The binder covered a surface of a bacterial response regulator receiver domain formed by a helix, the loop and strand that follow it, and part of the C-terminal helix. This patch combines hydrophobic side chains with exposed backbone and several charged residues.

Target sequence: MSNLRVLLVDDEEEFVTTLSERLSLRGIETEVAYNGENALAKMNQRTPDIVILDVMMPGLSGLDVLRQIKETLPDIPVILLTGRGSTREGIDGMKQGAFDYLMKPVDIEDLIKKMNEAMKRR

Starting binder, a 75-residue minibinder with two helices: SEEDLPPEEKLKLYEAKLKNYERRIKLAKKKIKKQKKKYKKDMSNKAYNRLTSLKGAYKWLLEKRKTTKKKIAAQ

Computed backbone of the complex, before any changes:
């Protein structure tokens, strides 16, 4: 937990910045990306331990990002963020090998529990 | 929450989770078999701890599969 590096990917900048700050208060190192292209670039620069990925983003979709991660870095767990309008994308992401999903709005304690489960591979 | 979804969508999500867990169970069995061979050769604390971790992840997956099957049956 104390050495966990997380990449948060979501186009809602206030949400992801707030979440990043709260995770940092818990000793979790975070990086943020506001789109899929930037997320992949950051992963190439410095591989995270885990990716938290919104499925509904403009441009390169969350599912496209997931596919590329699983093709190139399959051991990196991906937790999807889904909402009411993105259930289909959540279903498809689980089929494509996401570790799990969380429904928005995101409860930080649920997210931390899910991340710990992902790192333990349970 | 998943419980707030329309029943048809909820069932499809549970089925996707089940397939996800079943794939991971198959992979976990392969990882455990490989790590057992490594531990027999190495006998180190590191190799033992890795084997224990893999077995824990496998047991967790079995529980998730069981729970997911129960949710599907309840639909």
């Amino acid at each position: 937990m104390s050495n966990l590096r997380v990449l948060l990917v979501d186009d809602e900048e206030e949400f992801v910045t707030t979440l990043s700050e709260r995770l940092s208060l818990r000793g979790i190192e975070t990086e943020v990306a506001y789109n899929g292209e930037n997320a992949l670039a950051k992963m190439n620069q410095r591989t995270p331990d885990i990716v938290i990925l919104d499925v509904m983003m403009p441009g390169l979709s969350g599912l496209d990002v997931l596919r590329q991660i699983k093709e190139t870095l399959p051991d990196i767990p991906v937790i999807l963020l889904t909402g009411r309008g993105s259930t289909r994308e959540g279903i498809d992401g689980m089929k494509q090998g996401a570790f799990d999903y969380l429904m928005k709005p995101v409860d930080i304690e649920d997210l931390i529990k899910k991340m710990n489960e992902a790192m333990k591979r349970r | 929450s998943e419980e707030d979804l329309p029943p048809e969508e909820k069932l499809k999500l549970y089925e996707a989770k089940l397939k996800n867990y079943e794939r991971r169970i198959k992979l976990a069995k392969k990882k455990i078999k490989k790590q057992k061979k490594k531990y027999k050769k190495d006998m180190s604390n590191k190799a033992y701890n890795r084997l224990t971790s893999l077995k824990g992840a496998y047991k967790w997956l079995l529980e998730k599969r069981k729970t997911t099957k129960k949710k599907i049956a309840a639909q």

All structures and effects described here came from computation, and none was measured by experiment.

## Round 1: N20K and G56Q

Relative to the starting design, N20K with G56Q was predicted to disfavor complex formation. Binder Asn20, in the first helix, had hydrogen-bonded to the backbone of target Met94 and Ala98, while Gly56, in the second, had no steady partner. The variant could not be placed reliably. Lysine probably cannot reproduce the short amide's bonds, although the two changes were not separated.

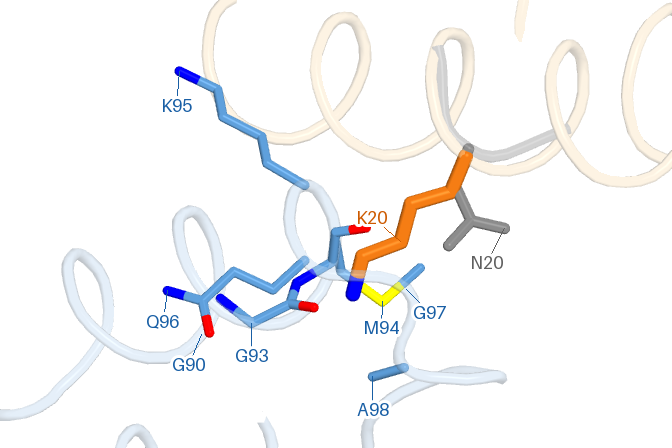
N20K laid onto the earlier pose near target Met94 and Ala98, with the old side chain gray, the new one orange and target residues blue. Only one of the repeated predictions is pictured each time, with dashes for its possible hydrogen bonds; a bond that most other predictions lack is treated as absent in the text.

## Round 2: W60E

The W60E variant was predicted to bind less strongly than the best design so far. Binder Trp60, in the second helix, had rested against target Phe99 and Glu117. No dependable pose emerged, but glutamate would remove a broad aromatic surface and bring a negative charge near target Glu117, either of which could explain the loss.

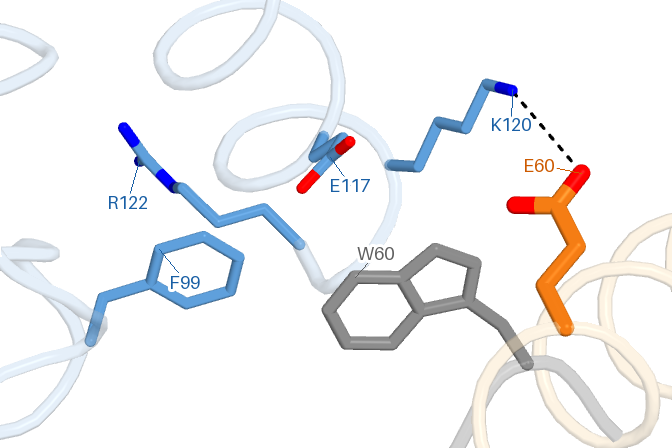
W60E with target Phe99, Glu117, Lys120 and Arg122.

## Round 3: G56Y and W60E

With G56Y and W60E, modelled recognition of the target was poorer than in the best design so far. The binder again lost the tryptophan that lay against target Phe99, and its placement was uncertain. A tyrosine one helical turn away apparently could not make up for the missing ring.

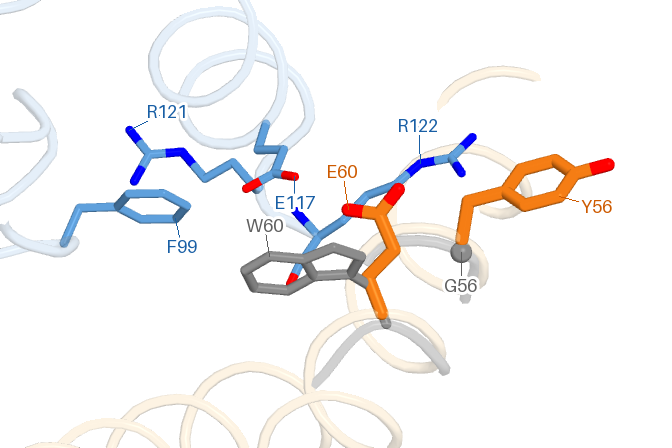
W60E and G56Y laid onto the earlier pose near target Phe99, Glu117 and Arg121.

## Round 4: E9L

Predicted affinity for the E9L variant went down. Binder Glu9, early in the first helix, had packed against target Thr87. Leucine gave no trustworthy pose, so the cause remained unclear. This end of the interface may suit a side chain that can pack while keeping a charged tip in water.

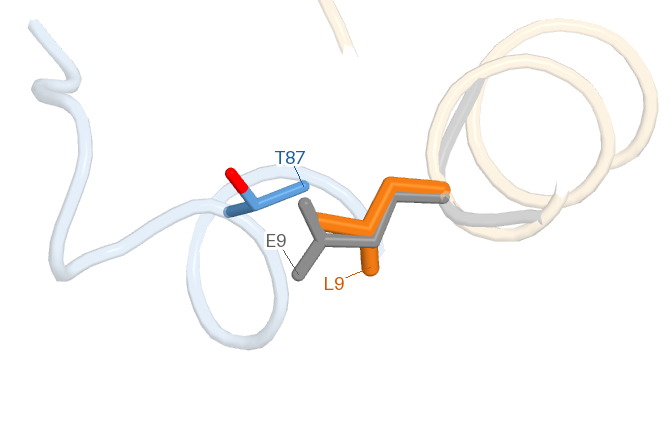
E9L laid onto the earlier pose beside target Thr87.

## Round 5: E9Q and A16M

With E9Q and A16M, the modelled complex seemed more loosely bound. Binder Glu9 had contacted target Thr87, and binder Ala16 had sat against target Ile91 and Lys95. Methionine may be too large where the helices approach so closely, but the new arrangement was unresolved and E9Q could also have been responsible.

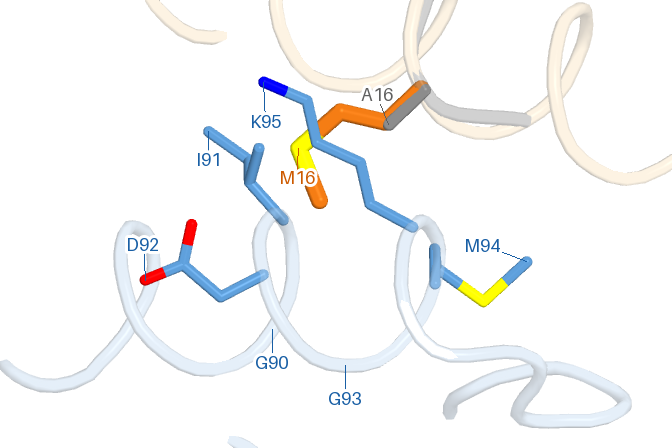
A16M laid onto the earlier pose near target Ile91, Met94 and Lys95.

## Round 6: R23Q

Relative to the best design so far, R23Q was predicted to favor complex formation. Binder Arg23, in the first helix, had hydrogen-bonded to the backbone of target Met94 and Lys95, whereas Gln23 only grazed Lys95. The contacts alone did not explain the gain, though removing a positive charge beside that lysine may have helped. R23Q was carried forward.

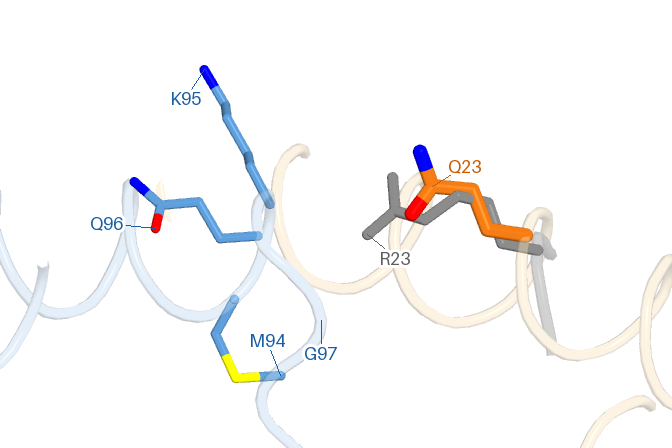
R23Q with target Met94, Lys95, Gln96 and Gly97.

## Round 7: Q23E and G56Y

The variant with Q23E and G56Y was expected to bind less strongly than the best design so far. Binder Gln23 and Gly56 had lightly touched target Lys95 and Arg121, respectively, and the new contacts could not be established. Glutamate might sit poorly near backbone carbonyls, or tyrosine might crowd the arginine.

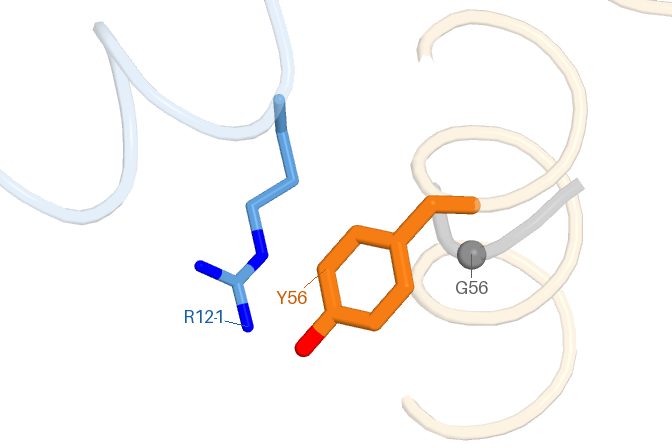
G56Y beside target Arg121.

## Round 8: E9V and W60M

With E9V and W60M, computed recognition of the target was far poorer than in the best design so far. Binder Glu9 had met target Thr87, and binder Trp60 had lain against target Phe99 and Arg121. No reliable pose was found. Both positions had already fared badly when changed alone, and flexible methionine is plausibly a poor substitute for a flat indole ring.

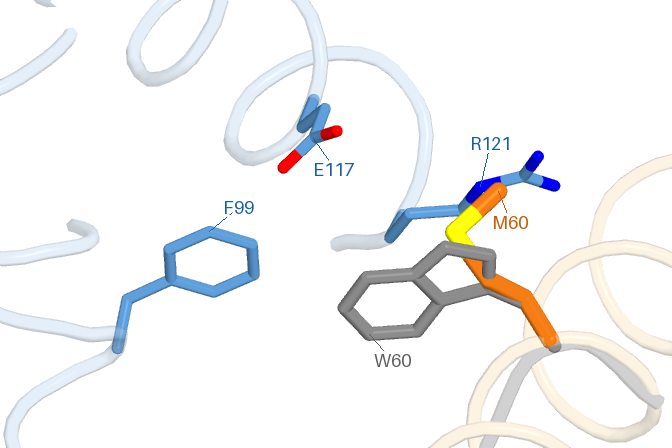
W60M laid onto the earlier pose near target Phe99, Glu117 and Arg121.

## Round 9: K17L

Predicted affinity for the K17L variant stayed about the same. Binder Lys17, in the first helix, had formed a salt bridge with target Asp100 and leaned on target Tyr101. Leucine gave up the bridge, kept the tyrosine contact and reached target Met94, while binder Glu2 lost its packing against Tyr101. These gains and losses may have cancelled, and the change was not kept.

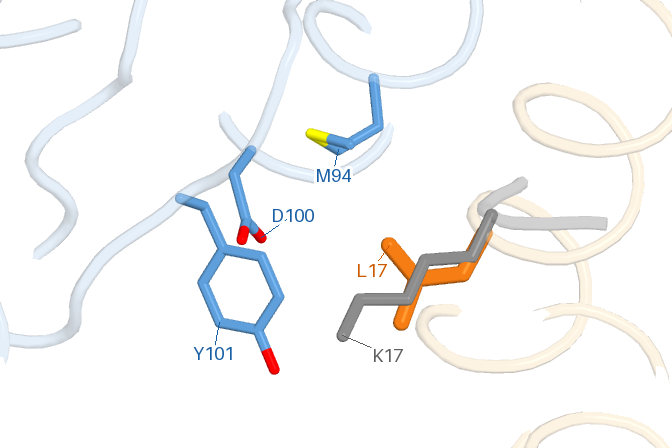
K17L with target Met94, Asp100 and Tyr101.

## Round 10: E2N and K31L

With E2N and K31L, the modelled complex seemed much more loosely bound. Binder Glu2, in the N-terminal loop, had hydrogen-bonded to and packed against target Tyr101, while binder Lys31 had just reached target Asp75. The variant had no settled placement. Asparagine may be too short for the tyrosine, and leucine cannot pair with aspartate, but neither effect was isolated.

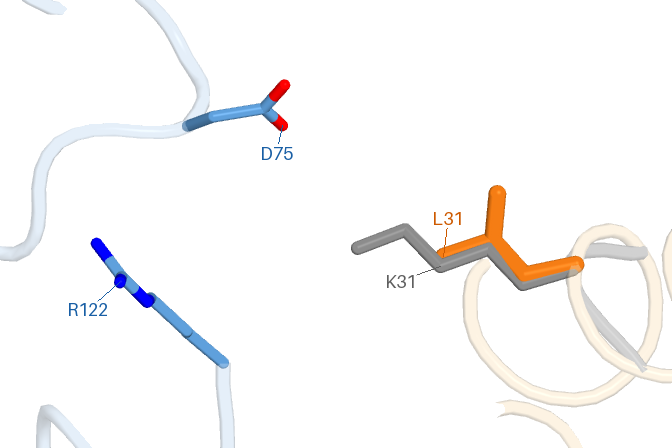
K31L laid onto the earlier pose near target Asp75 and Arg122.

## Round 11: E9Q and R24F

Relative to the best design so far, E9Q with R24F was predicted to strongly disfavor complex formation. Binder Arg24, in the first helix, had both lain against target Phe99 and hydrogen-bonded to its backbone. A phenylalanine side chain cannot make that bond. This may have mattered, although the pose was uncertain and the binder's contact with target Thr87 was also at stake.

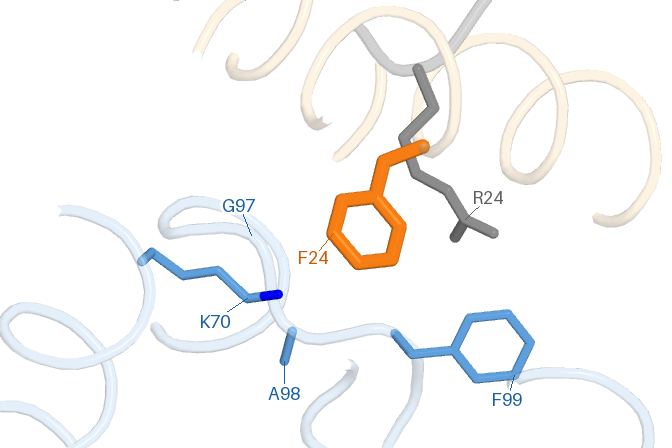
R24F with target Lys70, Gly97, Ala98 and Phe99.

## Round 12: R24W and G56D

The variant with R24W and G56D was predicted to bind far less strongly than the best design so far. It lost the arginine that held target Phe99 and put an acid where glycine had brushed target Arg121. Its contacts could not be assigned. Tryptophan probably lacks the shape to replace arginine's backbone bond, but the aspartate may have contributed too.

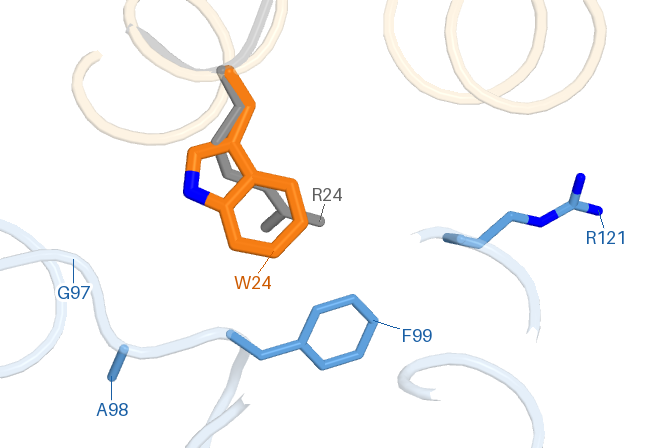
R24W laid onto the earlier pose near target Ala98, Phe99 and Arg121.

## Round 13: N20E and R24V

With N20E and R24V, modelled recognition of the target was far poorer than in the best design so far. Binder Asn20 and Arg24 had together bonded to the backbone of target Met94, Ala98 and Phe99. Neither a carboxylate nor a valine side chain can donate a hydrogen bond, which may explain why no convincing pose remained.

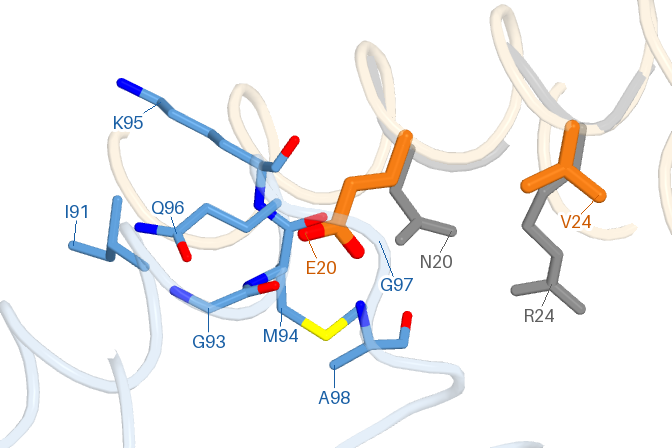
N20E and R24V laid onto the earlier pose near target Met94, Gly97 and Ala98.

## Round 14: S1R and Q23F

Predicted affinity for the variant with S1R and Q23F went down. Binder Ser1 and Gln23 had made only glancing contact with target Met103 and Lys95, respectively. Both replacements were bulkier, but with such slight earlier contacts and no clear new pose, the structures did not account for the decline.

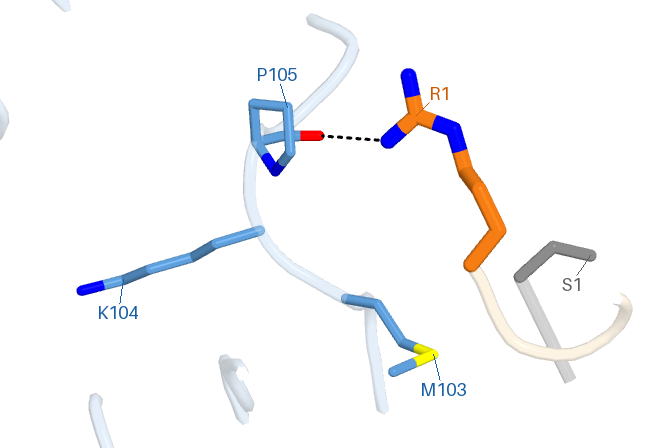
S1R with target Met103, Lys104 and Pro105.

## Round 15: E2F and N20F

With E2F and N20F, the computed complex seemed much more loosely bound. The changes removed the side chains that hydrogen-bonded to target Tyr101 and to the backbone of target Met94 and Ala98, and the binder could not be positioned with confidence. Every replacement of binder Asn20 had now accompanied a loss, suggesting a need for a compact amide, though each came with a second change.

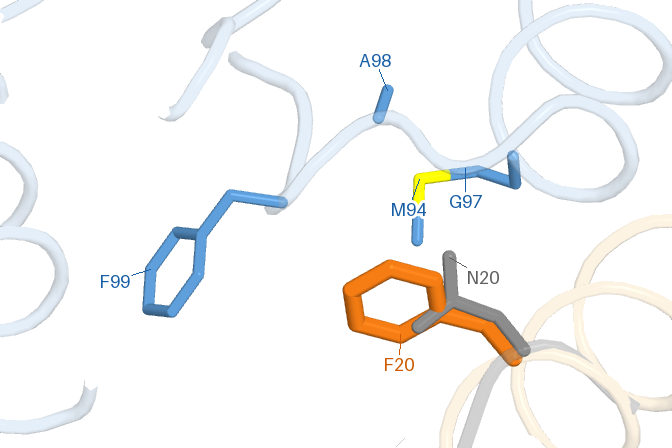
N20F laid onto the earlier pose near target Met94, Ala98 and Phe99.

## Round 16: K12A and K19I

Relative to the best design so far, K12A with K19I was predicted to strongly favor complex formation. In the binder's first helix, Ala12 only skimmed target Ile91, as the lysine had. Binder Lys19 had lacked a steady partner, whereas Ile19 packed against target Lys95. Elsewhere, binder Lys17 lost its salt bridge to target Asp100.

Isoleucine can cover the hydrocarbon stem of a lysine, and removing two positive charges may have eased repulsion from target Lys95. Neither change was tested alone, and both were carried forward.

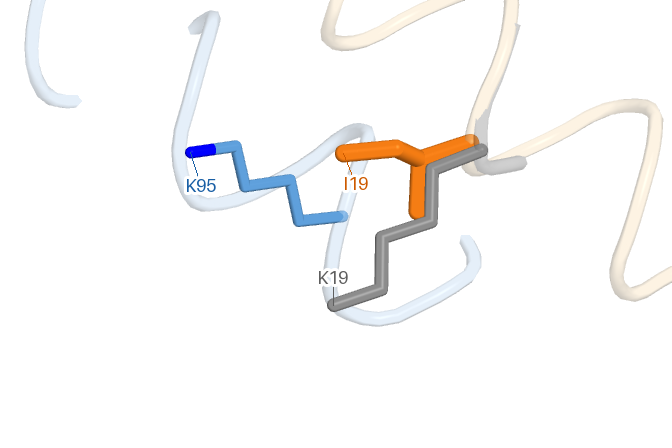
K19I beside target Lys95.

## Round 17: E9N and L13Q

The variant with E9N and L13Q was expected to bind far less strongly than the best design so far. Binder Leu13 had nestled among target Thr87, Ile91 and Tyr101, with binder Glu9 alongside on Thr87. The new pose was unreliable. A polar amide probably suits that largely hydrophobic patch poorly, although losing Glu9 may have added to the cost.

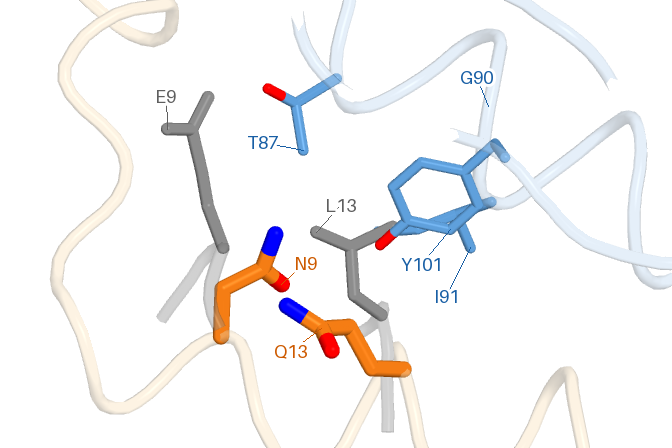
L13Q and E9N with target Thr87, Ile91 and Tyr101.

## Round 18: K17L

In the K17L variant, predicted recognition of the target was about equal to that of the best design so far. This time binder Lys17 had no salt bridge to lose and only rested on target Tyr101. Leucine again added target Met94, and binder Glu2 again lost its packing against Tyr101. The exchange appeared neutral in both backgrounds, and lysine was retained.

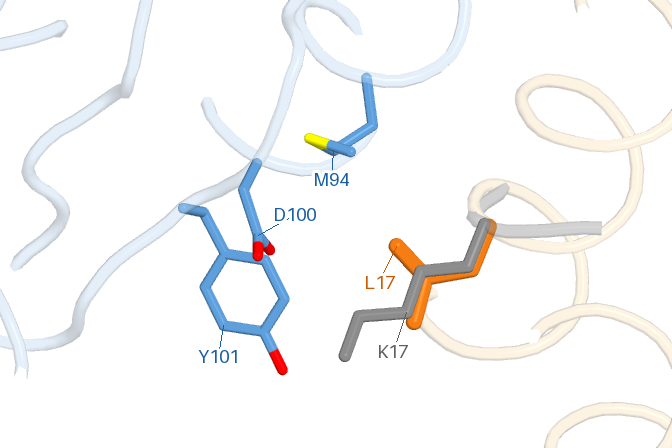
K17L with target Met94, Asp100 and Tyr101.

## Round 19: M43R and S53E

Predicted affinity for the variant with M43R and S53E went up. Binder position 43, in the loop between the helices, had no steady target contact before or after. In the second helix, Ser53 had brushed target Lys120, while Glu53 made no lasting contact. Direct contacts therefore did not explain the gain, though longer-range attraction between the glutamate and that lysine was possible. Both changes were kept.

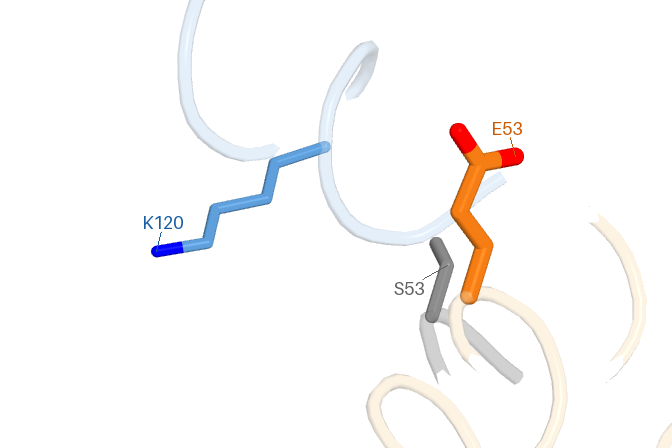
S53E near target Lys120.

## The resulting design

The best design overall carried K12A, K19I, R23Q, M43R and S53E. It ranked far above the start, and its interface was predicted with confidence.

Final sequence: SEEDLPPEEKLALYEAKLINYEQRIKLAKKKIKKQKKKYKKDRSNKAYNRLTELKGAYKWLLEKRKTTKKKIAAQ

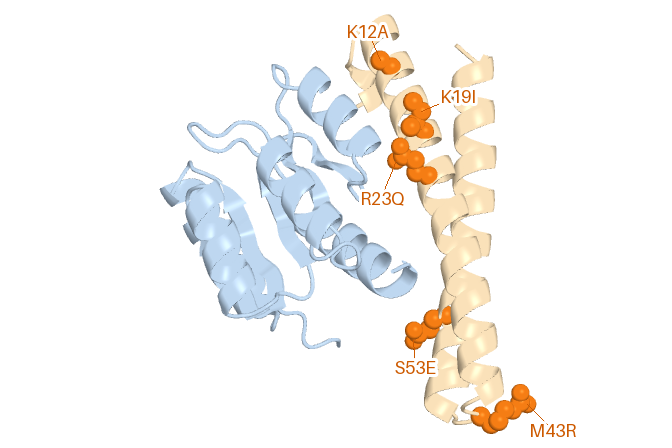
The whole final complex, with the target pale blue, the binder pale orange and side chains that differ from the start as orange spheres.

## What this target wants

The predictions favored a first helix that combined hydrophobic packing with hydrogen bonds to the target's backbone. Binder Leu13 covered target Thr87, Ile91 and Tyr101, small Ala16 fitted against target Ile91 and Lys95, and Ile19 also lay on Lys95. Binder Asn20, Gln23 and Arg24 bonded to the backbone of target Met94, Lys95, Ala98 and Phe99, with neutral glutamine preferred over arginine at position 23. On the second helix, the predictions favored a large aromatic, Trp60, against target Phe99, Glu117 and Arg121, with a hydrogen bond to Glu117.

At the edges of the final model, binder Glu2 bonded to target Tyr101, Leu5 met target Met103, Glu9 met target Thr87, Lys31 paired with target Asp75, and Ala57 lay against target Arg121. Binder position 17 accepted lysine or leucine.

The clearest things to avoid were glutamate at binder position 60 and leucine at 9, each unfavorable alone. From paired changes, and so with less certainty, the predictions also argued against replacing binder Glu2, Asn20 or Arg24, making position 13 polar, enlarging positions 16 or 56, or keeping lysines at both 12 and 19.